A lysine projects from a helix in the C-terminal part of our target, and the starting nanobody meets it with both acidic and aromatic side chains. The target is an HTH arsR-type domain-containing protein from Bacteria candidate phyla, and the sequence here may be just one domain of it.

Target sequence: MMIDMFKALAEENRLKIVELLSKGSLCVCEIEKKVKLPQNLVSHHLGVLKEAGIIENCRCGKNNYYSLNKNGLHNIIKALNKIGGNNEN

Starting nanobody (VHH, 118 residues): QVKLEESGGGLVQAGGSLRLSCAASGSISSINDLGWFRQAPGKEREFVADIVSDSGSTYYADSVKGRFTIYRDNYKNTVYLQMNSLKPEDTAVYYCNALVLALLRFYWGQGTQVTVSS

Computed backbone of the complex, before any changes:
Amino acid sequence: MMIDMFKALAEENRLKIVELLSKGSLCVCEIEKKVKLPQNLVSHHLGVLKEAGIIENCRCGKNNYYSLNKNGLHNIIKALNKIGGNNEN
Amino acid sequence: QVKLEESGGGLVQAGGSLRLSCAASGSISSINDLGWFRQAPGKEREFVADIVSDSGSTYYADSVKGRFTIYRDNYKNTVYLQMNSLKPEDTAVYYCNALVLALLRFYWGQGTQVTVSS
């Protein structure tokens, strides 16, 4: 389970997408412009991130918008802190 | 360092309302997200709602959408959670939470108990 999240983040474009989404939800077209990739590659990367539980479709009523999965983000930060010896809640 | 102090919990009947407050102090300019998680007995801590500091965008868990509203003061150091149409399933300790991405760290308040009786 956790290994799937790390595998999803172990790619340059997927890390860039996550960083962009940390600032707010974006539609696929905005992500395409910012990462400078064709739509089919962006859609692939979004699919990988979504399957791993790192991002989700925005429940703001806008089609094709994505945001960070806040529970997923909490879980990965918690796991990294445990590995680094920072066992804060 | 970020310090979070929450208040406003209590006992309320189903269908009732409560408002939680969280005051952030310390290195507040470094906060990316400020909001709330909750933890029911025997369950994992789960996301409730937050505000992204830069954009002011709000996010809600599906279980609270339409019933809870998160908002902040003009100075962006206090966040409020208005909880309406409360259900027994909302019973939990509610934790104020700040995300500081530069440190890959969540900061937590001490928690405030919300109990919803049927």

Numbering runs sequentially along each chain, with no antibody scheme. That lysine is the target's K70, and nearby lie its helical residues H74 and I77. Another part of the site is formed by S22 and K23, at the end of an earlier helix.

Every structure and outcome here is a model prediction, and experiments might tell a different story. Each step makes substitutions in the parent, meaning the best design so far, and is compared with it.

## Step 1: Y59->L and L104->K

In the binder's CDR2, Y59 hydrogen-bonds to the backbone of the target's S25 and rests against S25, S67 and K70. L104, in CDR3, only grazes the target's I77, L80 and N81. The verdict on Y59->L with L104->K: probably a far worse binder, so the parent stays.

The variant has no reliable modelled pose, leaving no new contacts to read. Leucine cannot make the tyrosine's hydrogen bond, and lysine brings charge to a largely greasy patch. Either could be responsible.

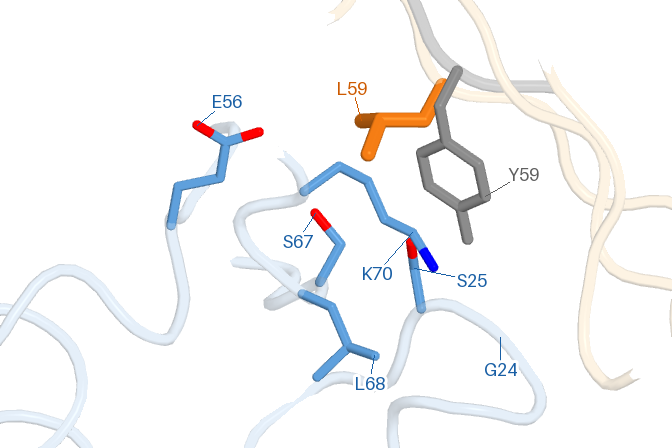
Y59->L near the target's S25, S67 and K70, with the old side chain gray, the new one orange and target residues blue. Each close-up shows one of several predicted models, with close polar atoms joined by dashes; the text counts only contacts that most of the models share.

## Step 2: L104->R and R105->F

Both substitutions fall in CDR3, where L104 brushes the target's I77, L80 and N81, and R105 forms a salt bridge with its E88. The binder with this pair should bind much less avidly than the parent, and is set aside.

Its placement is uncertain. Phenylalanine cannot pair with a carboxylate, and arginine may be a poor neighbor for the target's nonpolar side chains.

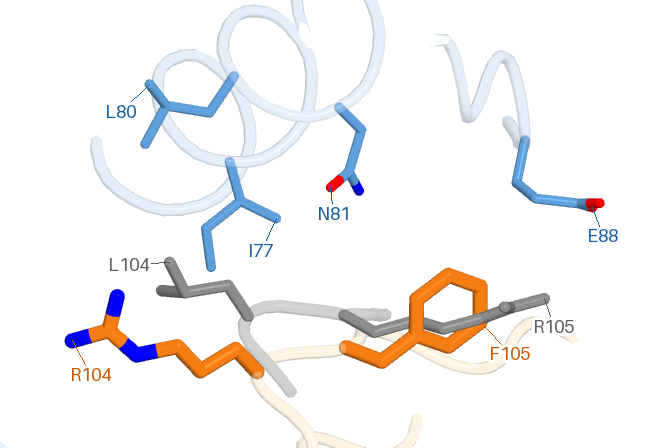
L104->R and R105->F laid onto the parent's pose, with the target's I77, L80, N81 and E88.

## Step 3: L101->S and F106->I

The binder's L101, also in CDR3, skims the target's S22, while F106 lies against H74 and I77. What these substitutions do to predicted binding is weaken it sharply, so neither is kept.

No trustworthy pose emerges. Serine gives up most of leucine's nonpolar surface, and isoleucine, branched close to the backbone, may fit poorly beside the target's helix.

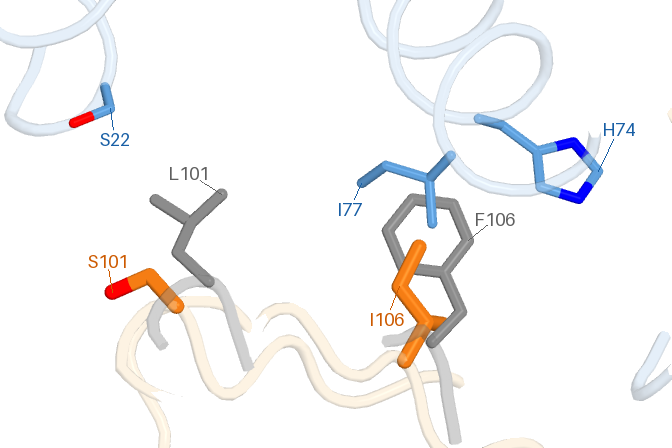
L101->S and F106->I laid onto the parent's pose, beside the target's S22, H74 and I77.

## Step 4: L104->Y and F106->Y

Let's talk about tyrosine in place of both L104, loosely touching the target's I77, L80 and N81, and F106, seated on H74 and I77. The pair is predicted to hurt binding, though less drastically than the earlier pairs, and the parent stands.

Again the pose is doubtful. The extra bulk may be hard to accommodate along the helix, but no contacts confirm that.

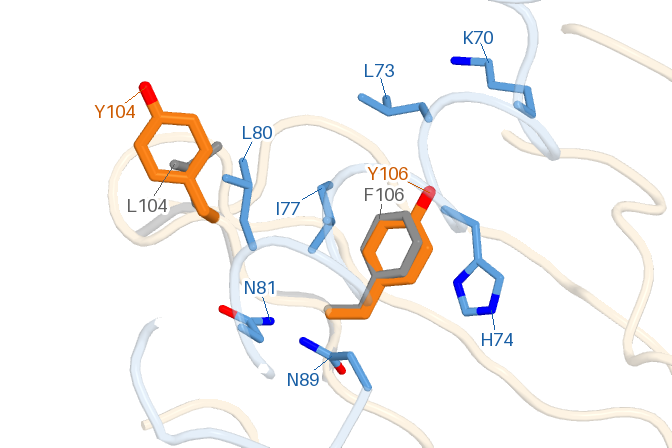
L104->Y and F106->Y with the target's H74, I77, L80 and N81.

## Step 5: D50->E and S55->T

In CDR2, D50 sits against the target's K70 and forms a salt bridge with it, while S55 just reaches K23. With D50->E and S55->T in place, predicted binding is far weaker than for the parent, and both are dropped.

The complex cannot be placed with confidence. Glutamate keeps the negative charge, so if position 50 is the cause, side-chain length probably matters too.

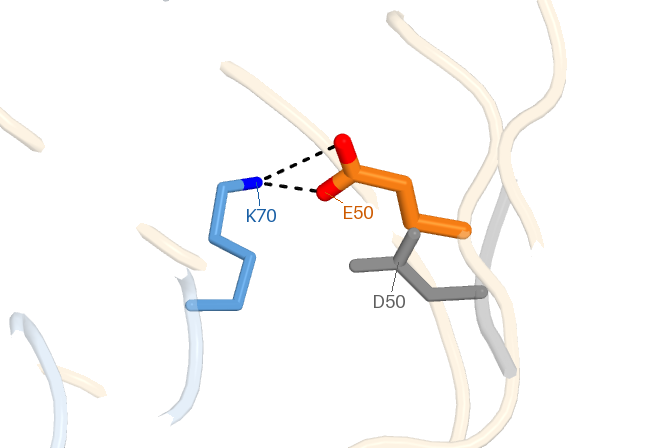
D50->E next to the target's K70.

## Step 6: D50->K and F106->I

Here the binder's D50, which pairs with the target's K70, changes together with F106, which leans on H74 and I77. The verdict: probably a much worse binder, and the parent carries on.

There is no dependable pose. A lysine facing K70 would turn attraction into repulsion, but F106->I also appeared in step 3 and may share the blame.

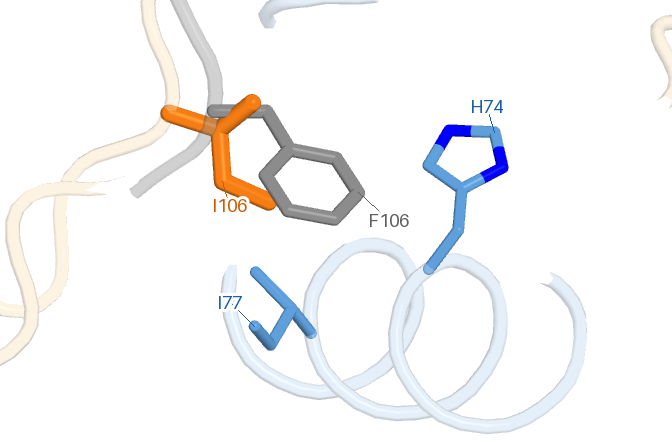
F106->I laid onto the parent's pose, near the target's H74 and I77.

## Step 7: D50->T and R105->G

The binder's D50 and R105 form salt bridges with the target's K70 and E88, respectively. With threonine and glycine there, it should bind far less avidly than the parent, which we keep.

The binding mode is unresolved. Neither new residue is charged, and glycine may also loosen CDR3. Longer, positive and neutral replacements for D50 have now all fared badly, though always in company.

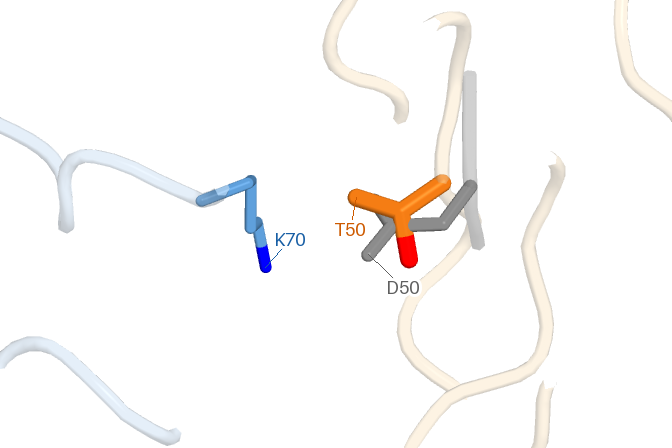
D50->T laid onto the parent's pose, with the target's K70.

## Step 8: L104->Q and R105->M

Back in CDR3, L104 lies at the fringe of the target's I77, L80 and N81, and R105 pairs with E88. What these substitutions do to modelled binding is weaken it greatly, and they go no further.

No convincing pose results. Methionine keeps much of arginine's length without its charge, while glutamine makes position 104 polar. Their effects cannot be separated.

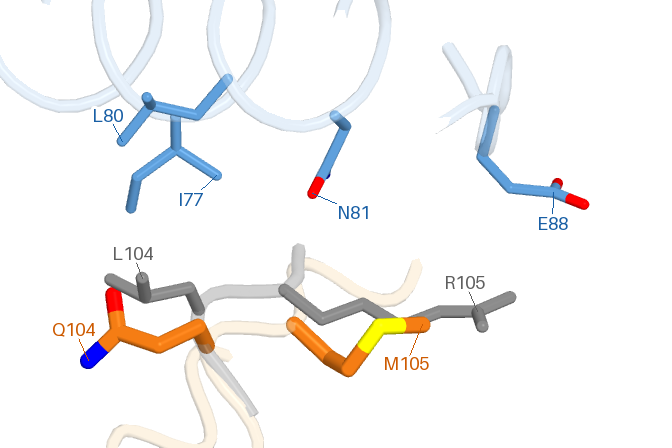
L104->Q and R105->M laid onto the parent's pose, by the target's I77, L80, N81 and E88.

## Step 9: D33->L and S57->N

Consider replacing CDR1's D33, which forms a salt bridge with the target's K70, along with CDR2's S57, which has no stable contact. The pair is predicted to help binding, and this design becomes the parent.

L33 now packs against K70, N57 grazes the target's K23, and the binder's L101 settles onto E19. D50 loses its close packing on K70, and Y59 leaves S67. Lysine has a long hydrocarbon stem, so leucine may suit it while D50 answers its charge. N57 could also contribute.

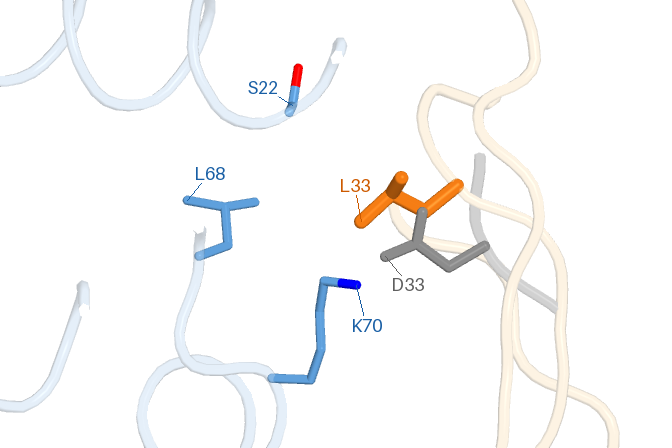
D33->L among the target's S22, L68 and K70.

## Step 10: L33->I and V52->I

The new parent's L33 rests on the target's K70, and its V52, in CDR2, on K23. With isoleucine at both positions, predicted binding is much weaker, so the parent is unchanged.

I52 still lies against K23, but I33 only brushes S22, L68 and K70, and the binder's L101 loses its hold on E19. Isoleucine branches earlier than leucine and may cover the lysine's stem less well. The added bulk at 52 could matter too.

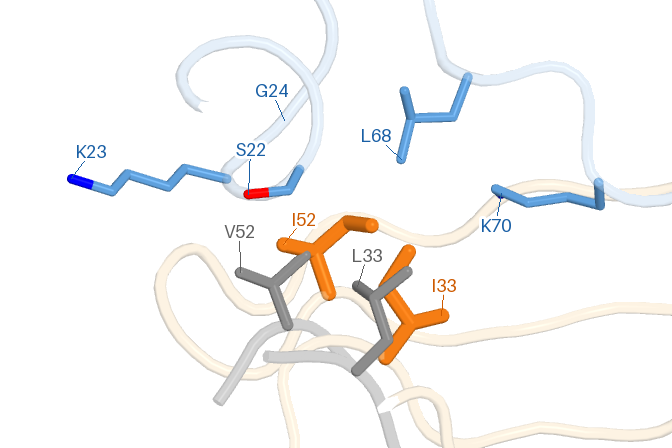
L33->I and V52->I with the target's S22, K23, L68 and K70.

## Step 11: N32->L and D54->N

N32 in CDR1 makes glancing contact with the target's S22, as does D54 in CDR2 with K23. The verdict on replacing both: probably a far worse binder, and it is not kept.

The model offers no credible pose, and such light contacts do not explain so large a drop. Removing a negative charge near K23, or altering the shape of CDR1, might be involved.

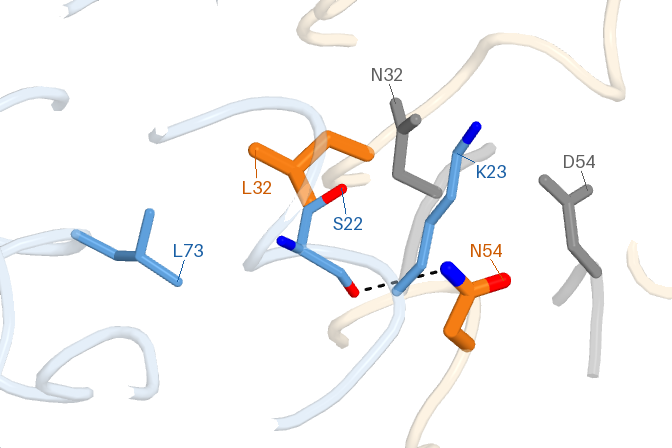
N32->L and D54->N near the target's S22 and K23.

## Step 12: L33->I and Y59->H

The binder's L33 lies along the target's K70, and Y59 hydrogen-bonds to the backbone of S25. The binder with these substitutions should bind less avidly than the parent, which remains in place.

I33 packs on S22 instead of K70, while H59 lacks the S25 bond and only skims K70. Elsewhere, the binder's R45 meets the target's N89, and S55 bonds to the K23 backbone. These gains apparently do not repay the losses around K70 and S25.

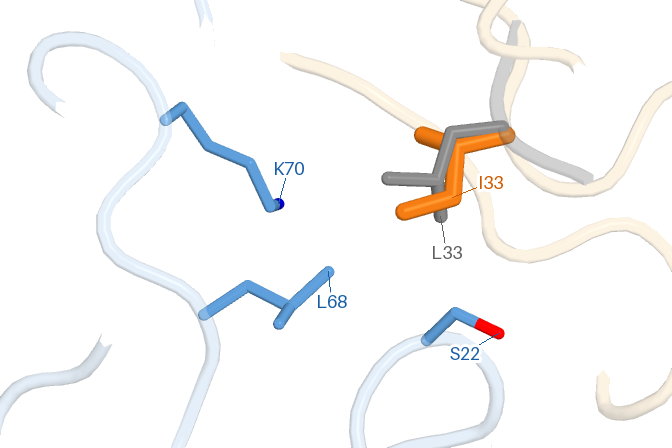
L33->I beside the target's S22, L68 and K70.

## Step 13: S55->N and Y59->E

Within CDR2, S55 lightly touches the target's K23, and Y59 bonds to the S25 backbone. What this pair does to predicted binding is strengthen it, and both substitutions pass into a new parent.

E59 forms a salt bridge with K70, and both N55 and N57 hydrogen-bond to the K23 backbone. The binder's D54 gains a salt bridge with K23, and its D62 one with the target's R59. Unlike leucine or histidine, glutamate offers a complementary charge in exchange for the S25 bond, though the network around K23 may matter as much.

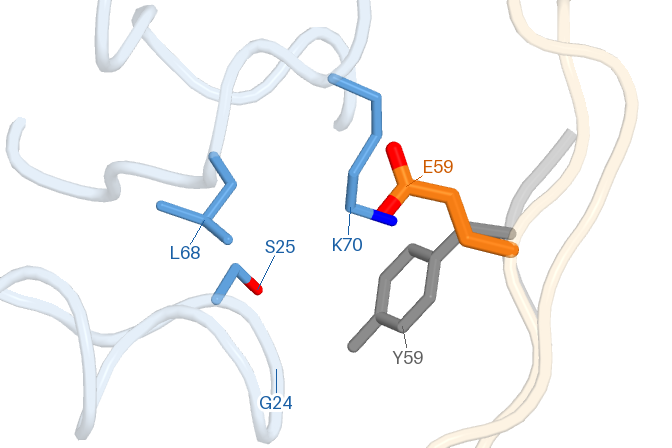
Y59->E with the target's G24, S25, L68 and K70.

## Step 14: E59->R and L104->M

Let's talk about changing the binder's E59, paired with the target's K70, and its L104, which in this parent rests on L15. The combination is predicted to hurt binding badly, and is discarded.

No secure pose is found. Arginine would put a positive charge beside K70, a plausible cause. Methionine is a milder change, but no replacement for L104 has appeared in an improved design.

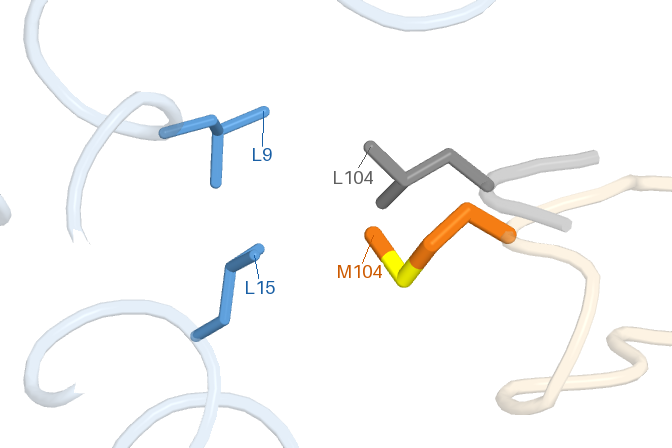
L104->M laid onto the parent's pose, near the target's L9 and L15.

## Step 15: L33->V and L101->D

These binder leucines pack against the target, L33 on K70 and L101 on E19. With valine and aspartate in their places, expected binding is far weaker than for the parent, so both leucines stay.

The pose is again unreliable. Valine branches early, like isoleucine, and is shorter still, while aspartate would bring a negative charge up to E19.

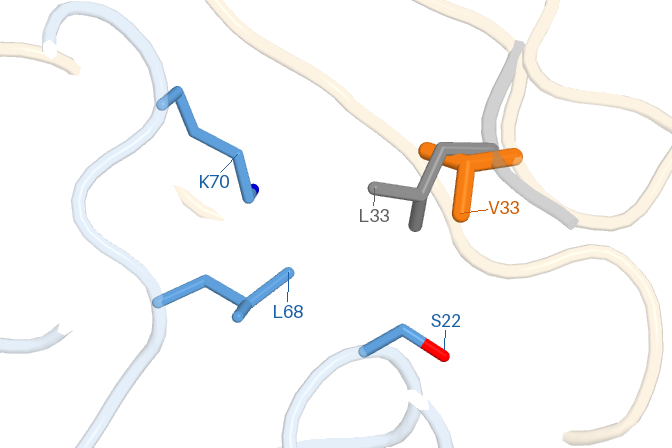
L33->V laid onto the parent's pose, with the target's S22, L68 and K70.

## Step 16: V52->S and F106->Q

The binder's V52 presses on the target's K23, and F106 on L73, H74 and I77. The verdict: probably a better binder, and both substitutions are kept.

Q106 hydrogen-bonds to the side chain and backbone of H74 while still packing on H74 and I77. A flexible amide may find a fit that isoleucine and tyrosine cannot. S52 only grazes S22 and K23, perhaps making room for D54 and N57, which now pack on K23, although N57 loses its backbone bond. L104 meets the target's L80, while the binder's F37 comes off K70 and its R45 off H74. Neither substitution can take sole credit.

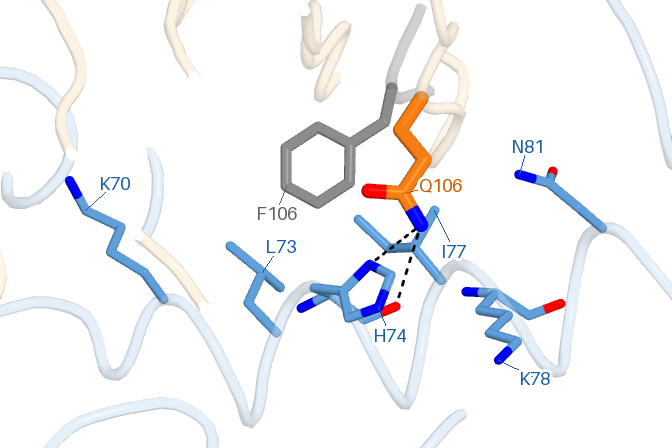
F106->Q beside the target's L73, H74 and I77.

## What this target wants

The best design comes from step 16 and is predicted to bind far better than the start, with a confidently modelled interface. It carries D33->L, V52->S, S55->N, S57->N, Y59->E and F106->Q.

Final sequence: QVKLEESGGGLVQAGGSLRLSCAASGSISSINLLGWFRQAPGKEREFVADISSDNGNTEYADSVKGRFTIYRDNYKNTVYLQMNSLKPEDTAVYYCNALVLALLRQYWGQGTQVTVSS

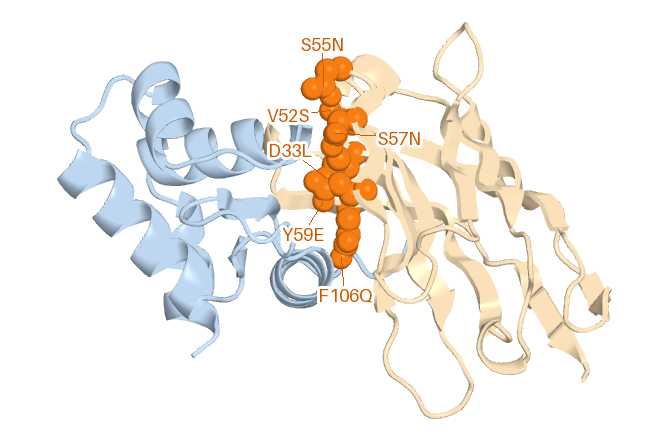
The final complex, with the target pale blue, the binder pale orange and side chains that differ from the start as orange spheres.

Substitutions always came in pairs, so preferences at single positions are inferences. Around the target's K70, the predictions favor acids for the charged tip (D50 and E59) and nonpolar cover for the stem (L33 and the framework's F47, which also makes a backbone hydrogen bond to N71). Around K23, they favor a polar CDR2, with a small S52, an acidic D54 and asparagines at 55 and 57.

The target's H74 appears to suit a hydrogen-bonding glutamine at binder position 106, supported by the framework's F37 and W108. Leucines at 101 and 104 cover the target's V18 and E19, and its L80, respectively, while the binder's D62 pairs with the target's R59.

The predictions argue against positive charge at binder positions 50 and 59, isoleucine or valine at 33, isoleucine or tyrosine at 106, and replacing D50, L101 or L104. Designs that replaced R105 also fared badly, although its salt bridge with E88 is absent from the final interface.